# Side-chain changes at the interface of a nanobody and a CopG family protein

The target is a CopG family DNA-binding protein from Pseudomonadota.

Target sequence: MQYPVLIEDGSETTAFGVVFPDLPGCFSAGDTLGSALLAAREAAAAWIEAAVEAGTAIPAPSGPGDVRNLADGKGWTLHLIDLDRPDDGVR

Starting nanobody (VHH) binder, numbered sequentially along the chain: QWQLVESGGGLVQAGGSLRLSCTASGFTIRDFTIGWYRQTAGNEREWVAFITKDGNAYYADSVKGRFTISRDNAKNTVYLQMNSLKPEDTAVYYCAAFDERELRFSWGQGTPVTVSS

Folding the sequences together gives this model.
Amino acid sequence: MQYPVLIEDGSETTAFGVVFPDLPGCFSAGDTLGSALLAAREAAAAWIEAAVEAGTAIPAPSGPGDVRNLADGKGWTLHLIDLDRPDDGVR
Amino acid sequence: QWQLVESGGGLVQAGGSLRLSCTASGFTIRDFTIGWYRQTAGNEREWVAFITKDGNAYYADSVKGRFTISRDNAKNTVYLQMNSLKPEDTAVYYCAAFDERELRFSWGQGTPVTVSS
Repeated sequence: MQYPVLIEDGSETTAFGVVFPDLPGCFSAGDTLGSALLAAREAAAAWIEAAVEAGTAIPAPSGPGDVRNLADGKGWTLHLIDLDRPDDGVR
Repeated sequence: QWQLVESGGGLVQAGGSLRLSCTASGFTIRDFTIGWYRQTAGNEREWVAFITKDGNAYYADSVKGRFTISRDNAKNTVYLQMNSLKPEDTAVYYCAAFDERELRFSWGQGTPVTVSS
């Protein structure tokens, strides 16, 4: 299931930053886009695992169009990340 | 000016413990998620843990059960308690914050941790 992420470009002095609009408080970073996205997948997997263990509903992914205005307003990149999760994380 | 300052790093034997601190200035951490990351020599930074504003903690598999992240909003500080340290935990540890309202990341300068065998 694909979740949108917003990505702030890294610079000479800053890392790439990645945030999941649908997963409150779930963010990652890395010195390259690739490493930031790998870290994002791990952080989100941990976030989802904790939600499942607590019996908490996992938010549905937003469509790319729902978050594109926010990304464009900051000059950030929109990307989709595949996350492995149970069918709906409830049961 | 938003600033994050890490402290508490150092040299420790394998099996030992350290507590890292991340203190914020220029903003209050109360409404923000704070994360810890680490970077080994010659490699890219990897995620270690984060703690949400509500106090929920999340960990990378490599540190789960050994590291504990906590926050003290009154001291404007987040802690990383590192137990059962291994040589592979040797890295520079960074804290970071994300402001969801302003969509802005802030990074610390890093605190080095060396775990000797």

All structures and binding outcomes described here are computed predictions, not measurements.

## CDR3 and the neighbouring loops

The first candidate changes Leu103 to Met in the binder's CDR3, and predicted binding holds steady. Leucine lies against target Leu70, Lys74 and Trp76, and methionine keeps Lys74 and Trp76. One flexible, nonpolar side chain appears to stand in for another, and the starting design remains the parent sequence.

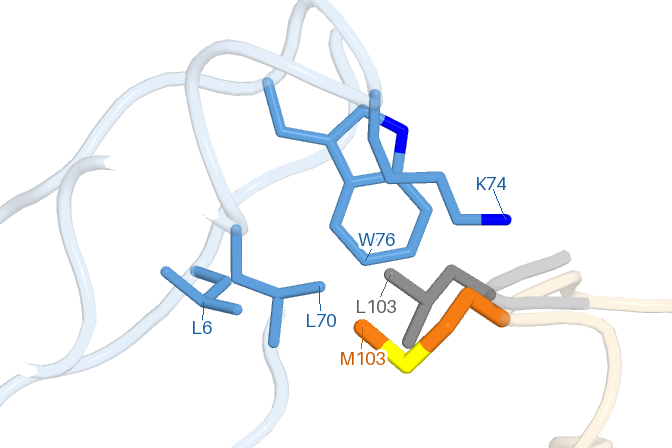
Leu103 to Met beside target Leu6, Leu70, Lys74 and Trp76, with the old side chain in gray, the new one in orange and target residues in blue. These views use one predicted model apiece and draw its polar contacts as dashes; the text follows the consensus of the predictions, so the two can differ.

Once Ala96 to Trp is introduced in CDR3, the modelled binder is neither tighter nor weaker. Alanine only grazes target Phe27, whereas tryptophan rests against Phe27 and Ser28. Binder Phe105 loses target Phe27, however, and binder Glu44 no longer leans on target Thr32, so gains and losses may cancel. The change is not kept.

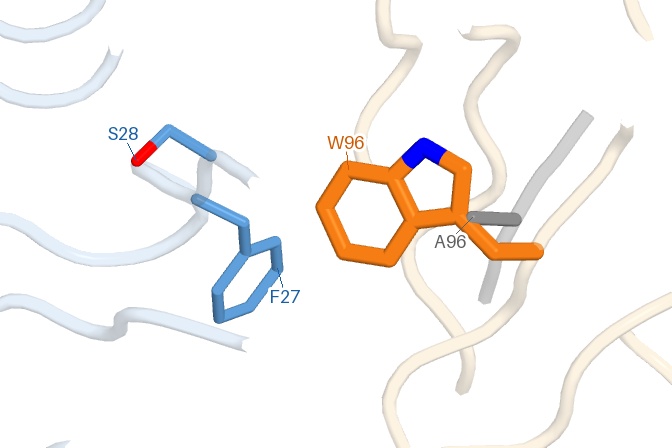
Ala96 to Trp, with target Phe27 and Ser28.

According to the model, Phe32 to Tyr in CDR1 with Thr52 to Asn in CDR2 likely has no effect on binding. Position 32 has no lasting target contact either way, and position 52 gives up only a faint approach to target Pro24 and Gly25. Contacts with target Ala15, Thr32 and Ala46 lapse elsewhere without evident cost. The parent sequence stands.

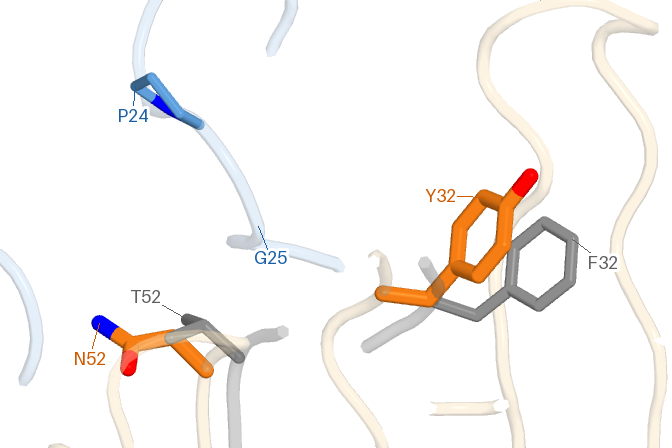
Phe32 to Tyr and Thr52 to Asn, with target Pro24 and Gly25.

With Thr33 to Tyr in CDR1 and Glu100 to Phe in CDR3, predicted binding drops. In the parent sequence, Thr33 sits against target Gly25 and Phe27, and Glu100 hydrogen-bonds to the Gly25 backbone. The candidate cannot be placed reliably on the target, so crowding by the new rings is only a conjecture. Neither change is kept, and neither can be blamed alone.

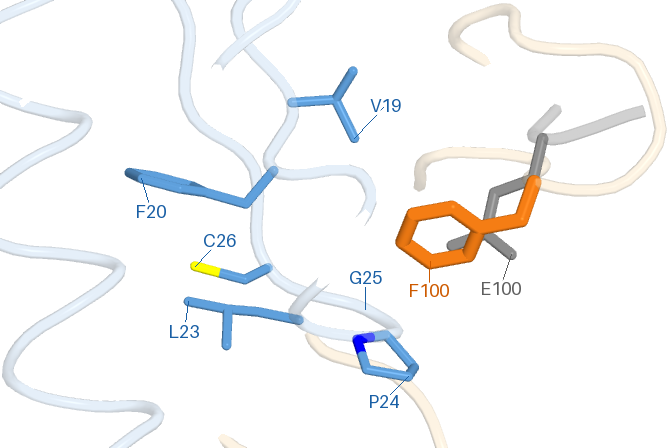
Glu100 to Phe, with target Val19, Phe20 and Leu23 through Cys26.

Once Ala97 to Trp is made in CDR3, the binder is expected to hold the target about as tightly as before. Both residues merely brush target Phe27, so the extra bulk adds no real interface, while binder Tyr58 loses target Ala46. Alanine stays.

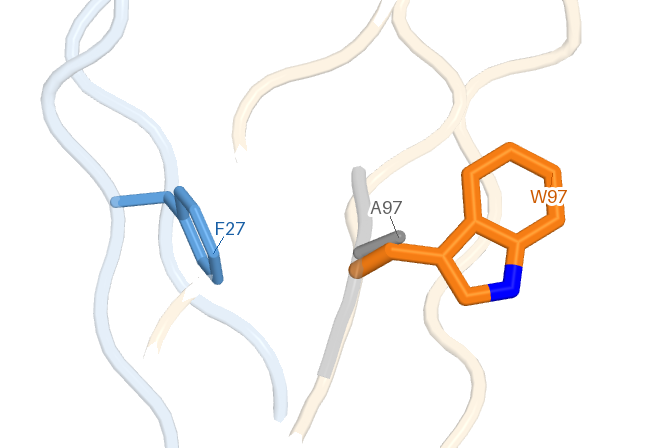
Ala97 to Trp, with target Phe27.

The model suggests that Leu103 to Asp in CDR3 likely diminishes binding. Leucine's contacts with target Leu70, Lys74 and Trp76 give way to a complex too uncertain to interpret. A short, charged side chain may be a poor substitute for nonpolar contact in this particular parent sequence, which keeps its leucine.

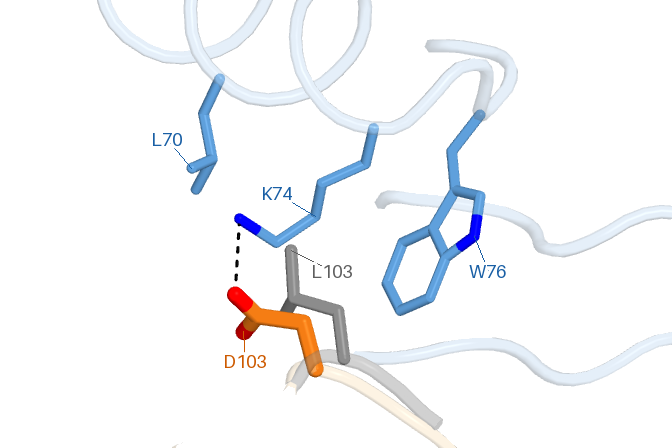
Leu103 to Asp, with target Leu70, Lys74 and Trp76.

With Thr33 to Asn in CDR1 and Leu103 to Met in CDR3, predicted binding rises. Asn33 keeps target Phe27, and binder Thr52 picks up target Gly25, which Thr33 had contacted. Met103 retains target Trp76 but exchanges Leu70 and Lys74 for the nonpolar strand residues Leu6 and Val19, while binder Phe105 loses target Val18. Since methionine alone makes little difference, the gain seems to need Asn33, by itself or in combination. Both changes enter the parent sequence.

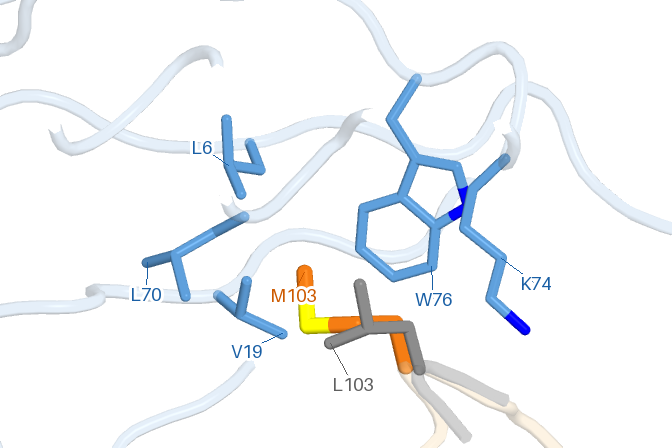
Leu103 to Met, with target Leu6, Val19, Leu70, Lys74 and Trp76.

## The CDR2 face and the target's strands

Once Ile34 to Val in CDR1 and Phe50 to Tyr in CDR2 are introduced, the modelled binder becomes tighter. Position 34 hardly reaches target Phe27 in either form. Tyr50 gives up target Gly25 and Phe27, keeps Cys26 and Ala43, and adds a hydrogen bond to the backbone of Ala43, a helix residue. Binder Met103 also moves from target Leu6 and Val19 to Lys74, hydrogen-bonding through its own backbone. The new hydroxyl is a plausible cause, though not an isolated one, and both changes are carried forward.

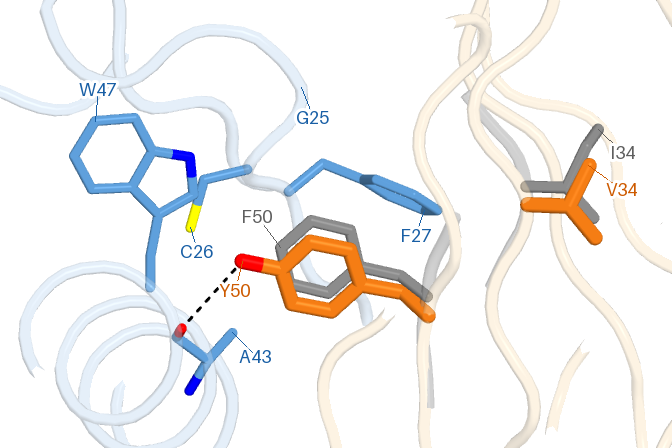
Phe50 to Tyr and Ile34 to Val, with target Gly25, Cys26, Phe27, Ala43 and Trp47.

By the model's account, Met103 to Asp in CDR3 likely leaves binding unchanged. Aspartate stays against target Lys74 and Trp76, loses Leu70 and the hydrogen bond to Lys74, and forms a salt bridge with that lysine. The charge pair may repay those losses. Since aspartate fares worse in the starting design, its effect seems to depend on the surrounding sequence. Met103 is retained.

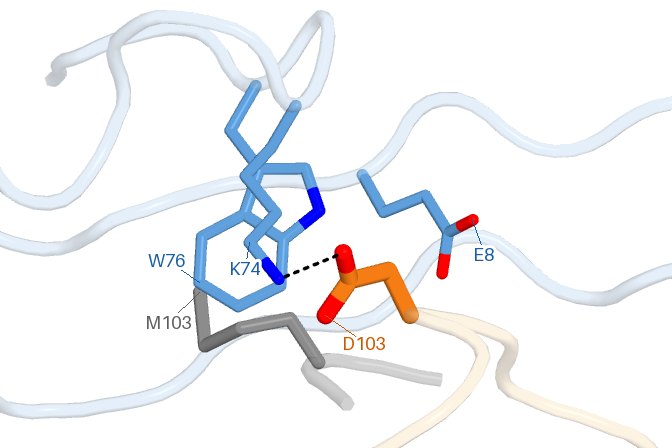
Met103 to Asp, with the old binder laid onto the new pose near target Glu8, Lys74 and Trp76.

With Thr52 to Asn in CDR2 and Phe105 to Tyr in CDR3, computed binding falls. Position 52 still meets target Gly25. Tyr105 keeps target Gly17 and Phe27, trades Glu8 and Trp76 for Ala29, and hydrogen-bonds to the Val18 backbone. Meanwhile, binder Tyr50 and Met103 lose their hydrogen bonds to target Ala43 and Lys74, which may outweigh the new bond. The effects of the two changes are not separated, and both are dropped.

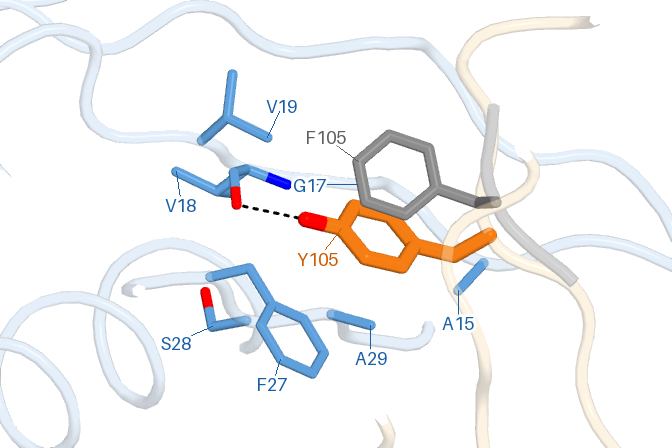
Phe105 to Tyr, with target Gly17, Val18, Phe27 and Ala29.

Once Phe98 to Leu is introduced in CDR3, the binder is predicted to become far tighter. Phenylalanine lies against target Val19 and Phe27, whereas leucine meets Gly17 and Phe27, and the binder settles into a different position. Binder Met103 leaves target Lys74 and gains the strand residues Ile7 and Glu8, while binder Phe105 loses Glu8 and Tyr50 regains target Phe27. The smaller, branched side chain may let CDR3 fit the target's strands more closely than a rigid ring allows. Leu98 joins the parent sequence.

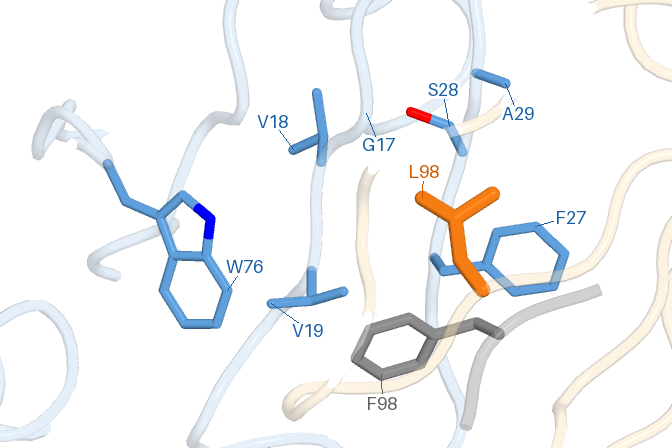
Phe98 to Leu, with target Gly17 through Val19, Phe27 through Ala29, and Trp76.

The model indicates that Gly35 to His in CDR1 with Ser106 to Thr in CDR3 likely diminishes binding greatly. Gly35 lies just within reach of target Phe27, and Ser106 hydrogen-bonds to the backbone of target Thr13. No dependable bound structure emerges for the candidate. Histidine may lack room, or threonine's methyl group may disturb the hydrogen bond, but the cause is unresolved. Neither change is adopted.

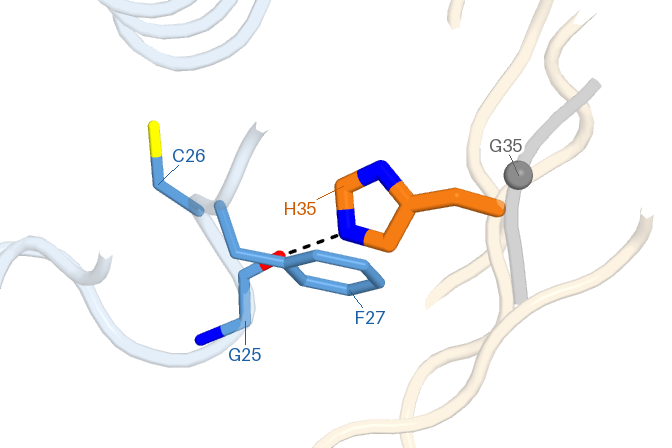
Gly35 to His, with target Gly25, Cys26 and Phe27.

With Tyr59 to Glu in CDR2 and Phe105 to Thr in CDR3, predicted binding declines. Position 59 remains at the fringe of target Ala46. In the current parent sequence, Phe105 rests on target Ala15 and shares a backbone-to-backbone hydrogen bond with it, whereas Thr105 scarcely reaches it. Binder Arg104 and Ser106 also lose target Thr14 and Thr13, suggesting that this stretch of CDR3 loosens from the target loop. Glu59 may contribute too, and the pair is set aside.

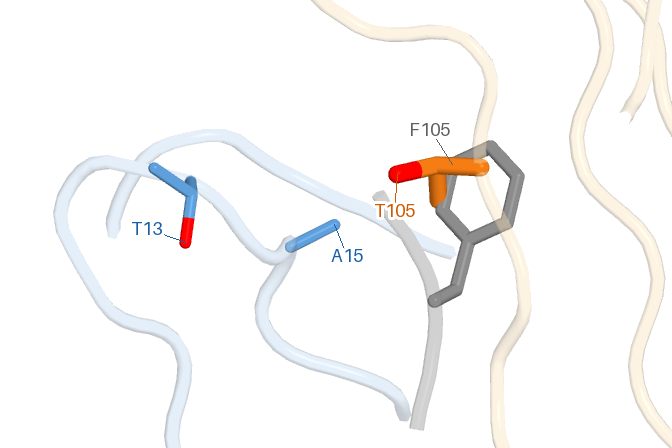
Phe105 to Thr, with the old binder laid onto the new pose near target Thr13 and Ala15.

## The surfaces around target Phe27 and Glu8

Once Tyr50 to Pro is made in CDR2, the modelled binder becomes far weaker. Tyrosine covers target Cys26, Phe27 and Ala43 and hydrogen-bonds to the Ala43 backbone, while proline only skims Gly25 and Phe27. Proline lacks both the aromatic ring and the hydroxyl, and may also strain the binder's backbone. The binder shifts, its Leu98 and Met103 lose target Gly17 and Ile7, and new framework hydrogen bonds apparently fail to compensate. Tyr50 stays.

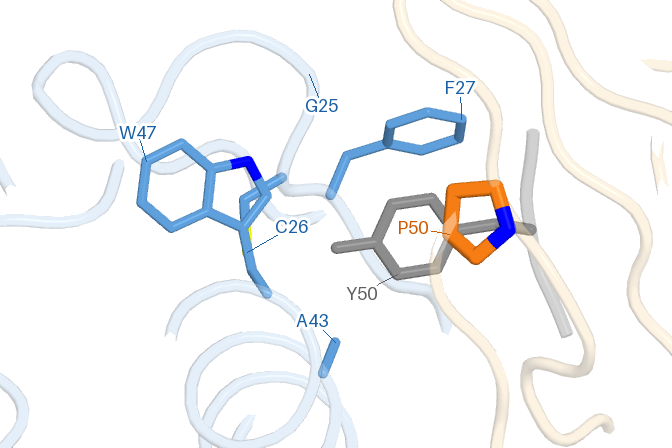
Tyr50 to Pro, with target Gly25, Cys26, Phe27, Ala43 and Trp47.

According to the model, Glu100 to Trp with Arg104 to Asn, both in CDR3, likely weakens binding sharply. Glu100 is marginal to target Trp76, whereas Trp100 engages target Leu6 and Val19. Asn104, however, forfeits arginine's salt bridge with target Glu8 and its contact with Thr14, and binder Tyr37 loses its hydrogen bond to target Ala29. The added nonpolar contact seems not to replace these polar links, although either change could be responsible. Both are discarded.

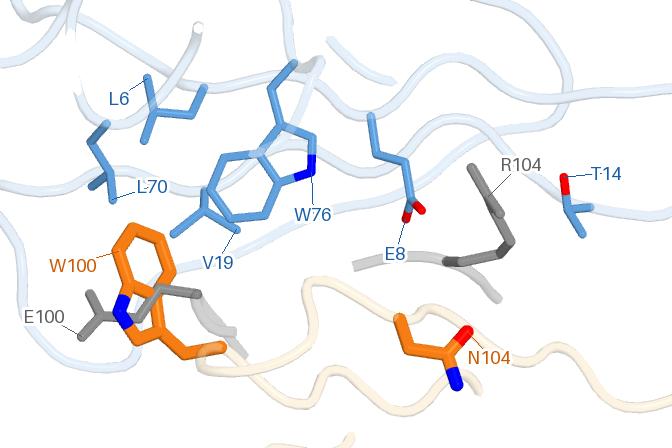
Glu100 to Trp and Arg104 to Asn, with target Leu6, Glu8, Thr14, Val19 and Trp76.

With Val34 to Leu in CDR1, predicted binding drops steeply. Both residues make only glancing contact with target Phe27, so direct contacts do not explain the result. Farther away, binder Leu98 exchanges target Gly17 for Val19, Arg104 loses target Thr14, and Phe105 loses its backbone bond to target Ala15. Unlike valine and isoleucine, leucine does not branch at the beta carbon, and its shape may alter the internal support for CDR3. Valine is retained.

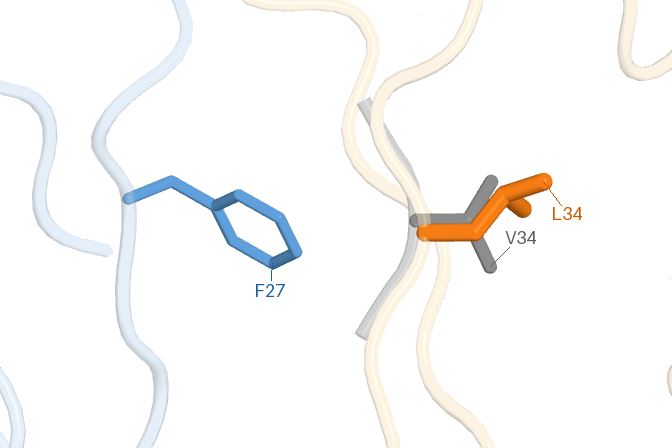
Val34 to Leu, with target Phe27.

Once Asn33 to Leu in CDR1 and Arg101 to Ile in CDR3 are introduced, the binder is expected to be much weaker. Leu33 meets target Gly25 and Phe27, as asparagine does in this parent sequence, and position 101 stays peripheral to target Lys74 while losing a faint approach to Trp76. These contacts do not account for the loss. Both changes replace polar groups with hydrocarbon, neither is tested alone, and neither is kept.

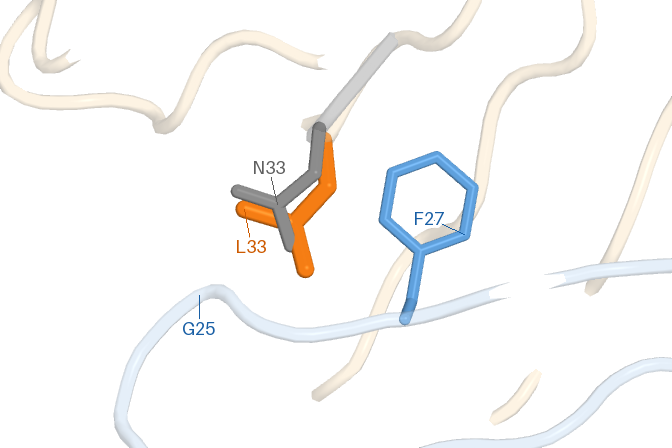
Asn33 to Leu, with target Gly25 and Phe27.

The model suggests that Asn33 to Tyr in CDR1 with Leu98 to Tyr in CDR3 likely diminishes binding by a wide margin. Tyr33 keeps target Gly25 and Phe27, but Tyr98 exchanges target Gly17 for Val19, echoing the earlier phenylalanine. The binder shifts, its Tyr50 loses the hydrogen bond to target Ala43, and its Thr52 leaves target Gly25. This is consistent with a poor fit for rings at position 98, though Tyr33 may share the blame. The parent sequence is unchanged.

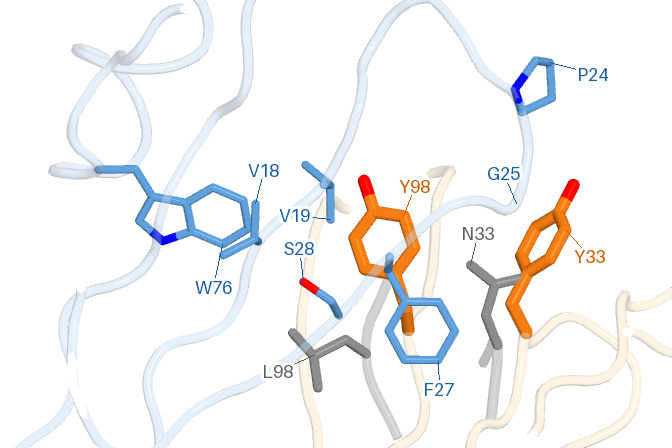
Leu98 to Tyr and Asn33 to Tyr, with target Val19, Pro24, Gly25, Phe27 and Trp76.

## The interface as a whole

The best design carries Thr33 to Asn, Ile34 to Val, Phe50 to Tyr, Phe98 to Leu and Leu103 to Met. It is predicted to bind far better than the starting design, with a confidently modelled interface.

Final sequence: QWQLVESGGGLVQAGGSLRLSCTASGFTIRDFNVGWYRQTAGNEREWVAYITKDGNAYYADSVKGRFTISRDNAKNTVYLQMNSLKPEDTAVYYCAALDEREMRFSWGQGTPVTVSS

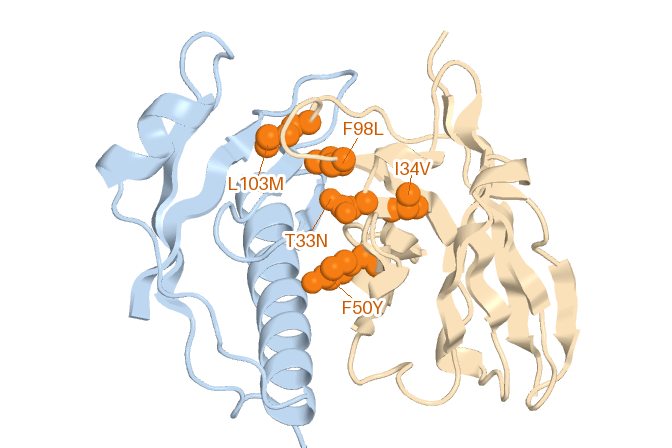
The whole final complex, with the target in pale blue, the binder in pale orange and side chains that differ from the start as orange spheres.

The predictions favor a binder that surrounds target Phe27 with side chains of well-matched size. The clearest preferences are for leucine over an aromatic ring at position 98, and for a ring at position 50, where tyrosine also bonds to the backbone of target Ala43. Nearby, the favored sequence has a small polar residue at 33, a beta-branched one at 34 and glycine at 35, although much of that evidence comes from paired changes.

Along CDR3, the favored arrangement lays a flexible Met103 across target Leu6 through Glu8, Gly17 through Val19, and Trp76. Binder Arg104 supplies a positive charge for target Glu8, while binder Phe105 and Ser106 bond to the target backbone at Ala15 and Thr13. Several binder residues that are never varied complete the interface: Tyr37, Glu44, Arg45 and Trp107 meet the target between Ser28 and Ser35, and Trp47, Tyr58 and Lys64 meet its helix between Glu42 and Ala50.

The predictions disfavor proline at binder position 50 and leucine at 34. Less certainly, they disfavor large or nonpolar residues at 33, bulk at 35, aromatic rings at 100, and replacement of Arg104 or Phe105. Tryptophan at 96 or 97 brings no predicted benefit, and a new contact generally appears to matter less than how the whole binder sits once that contact is made.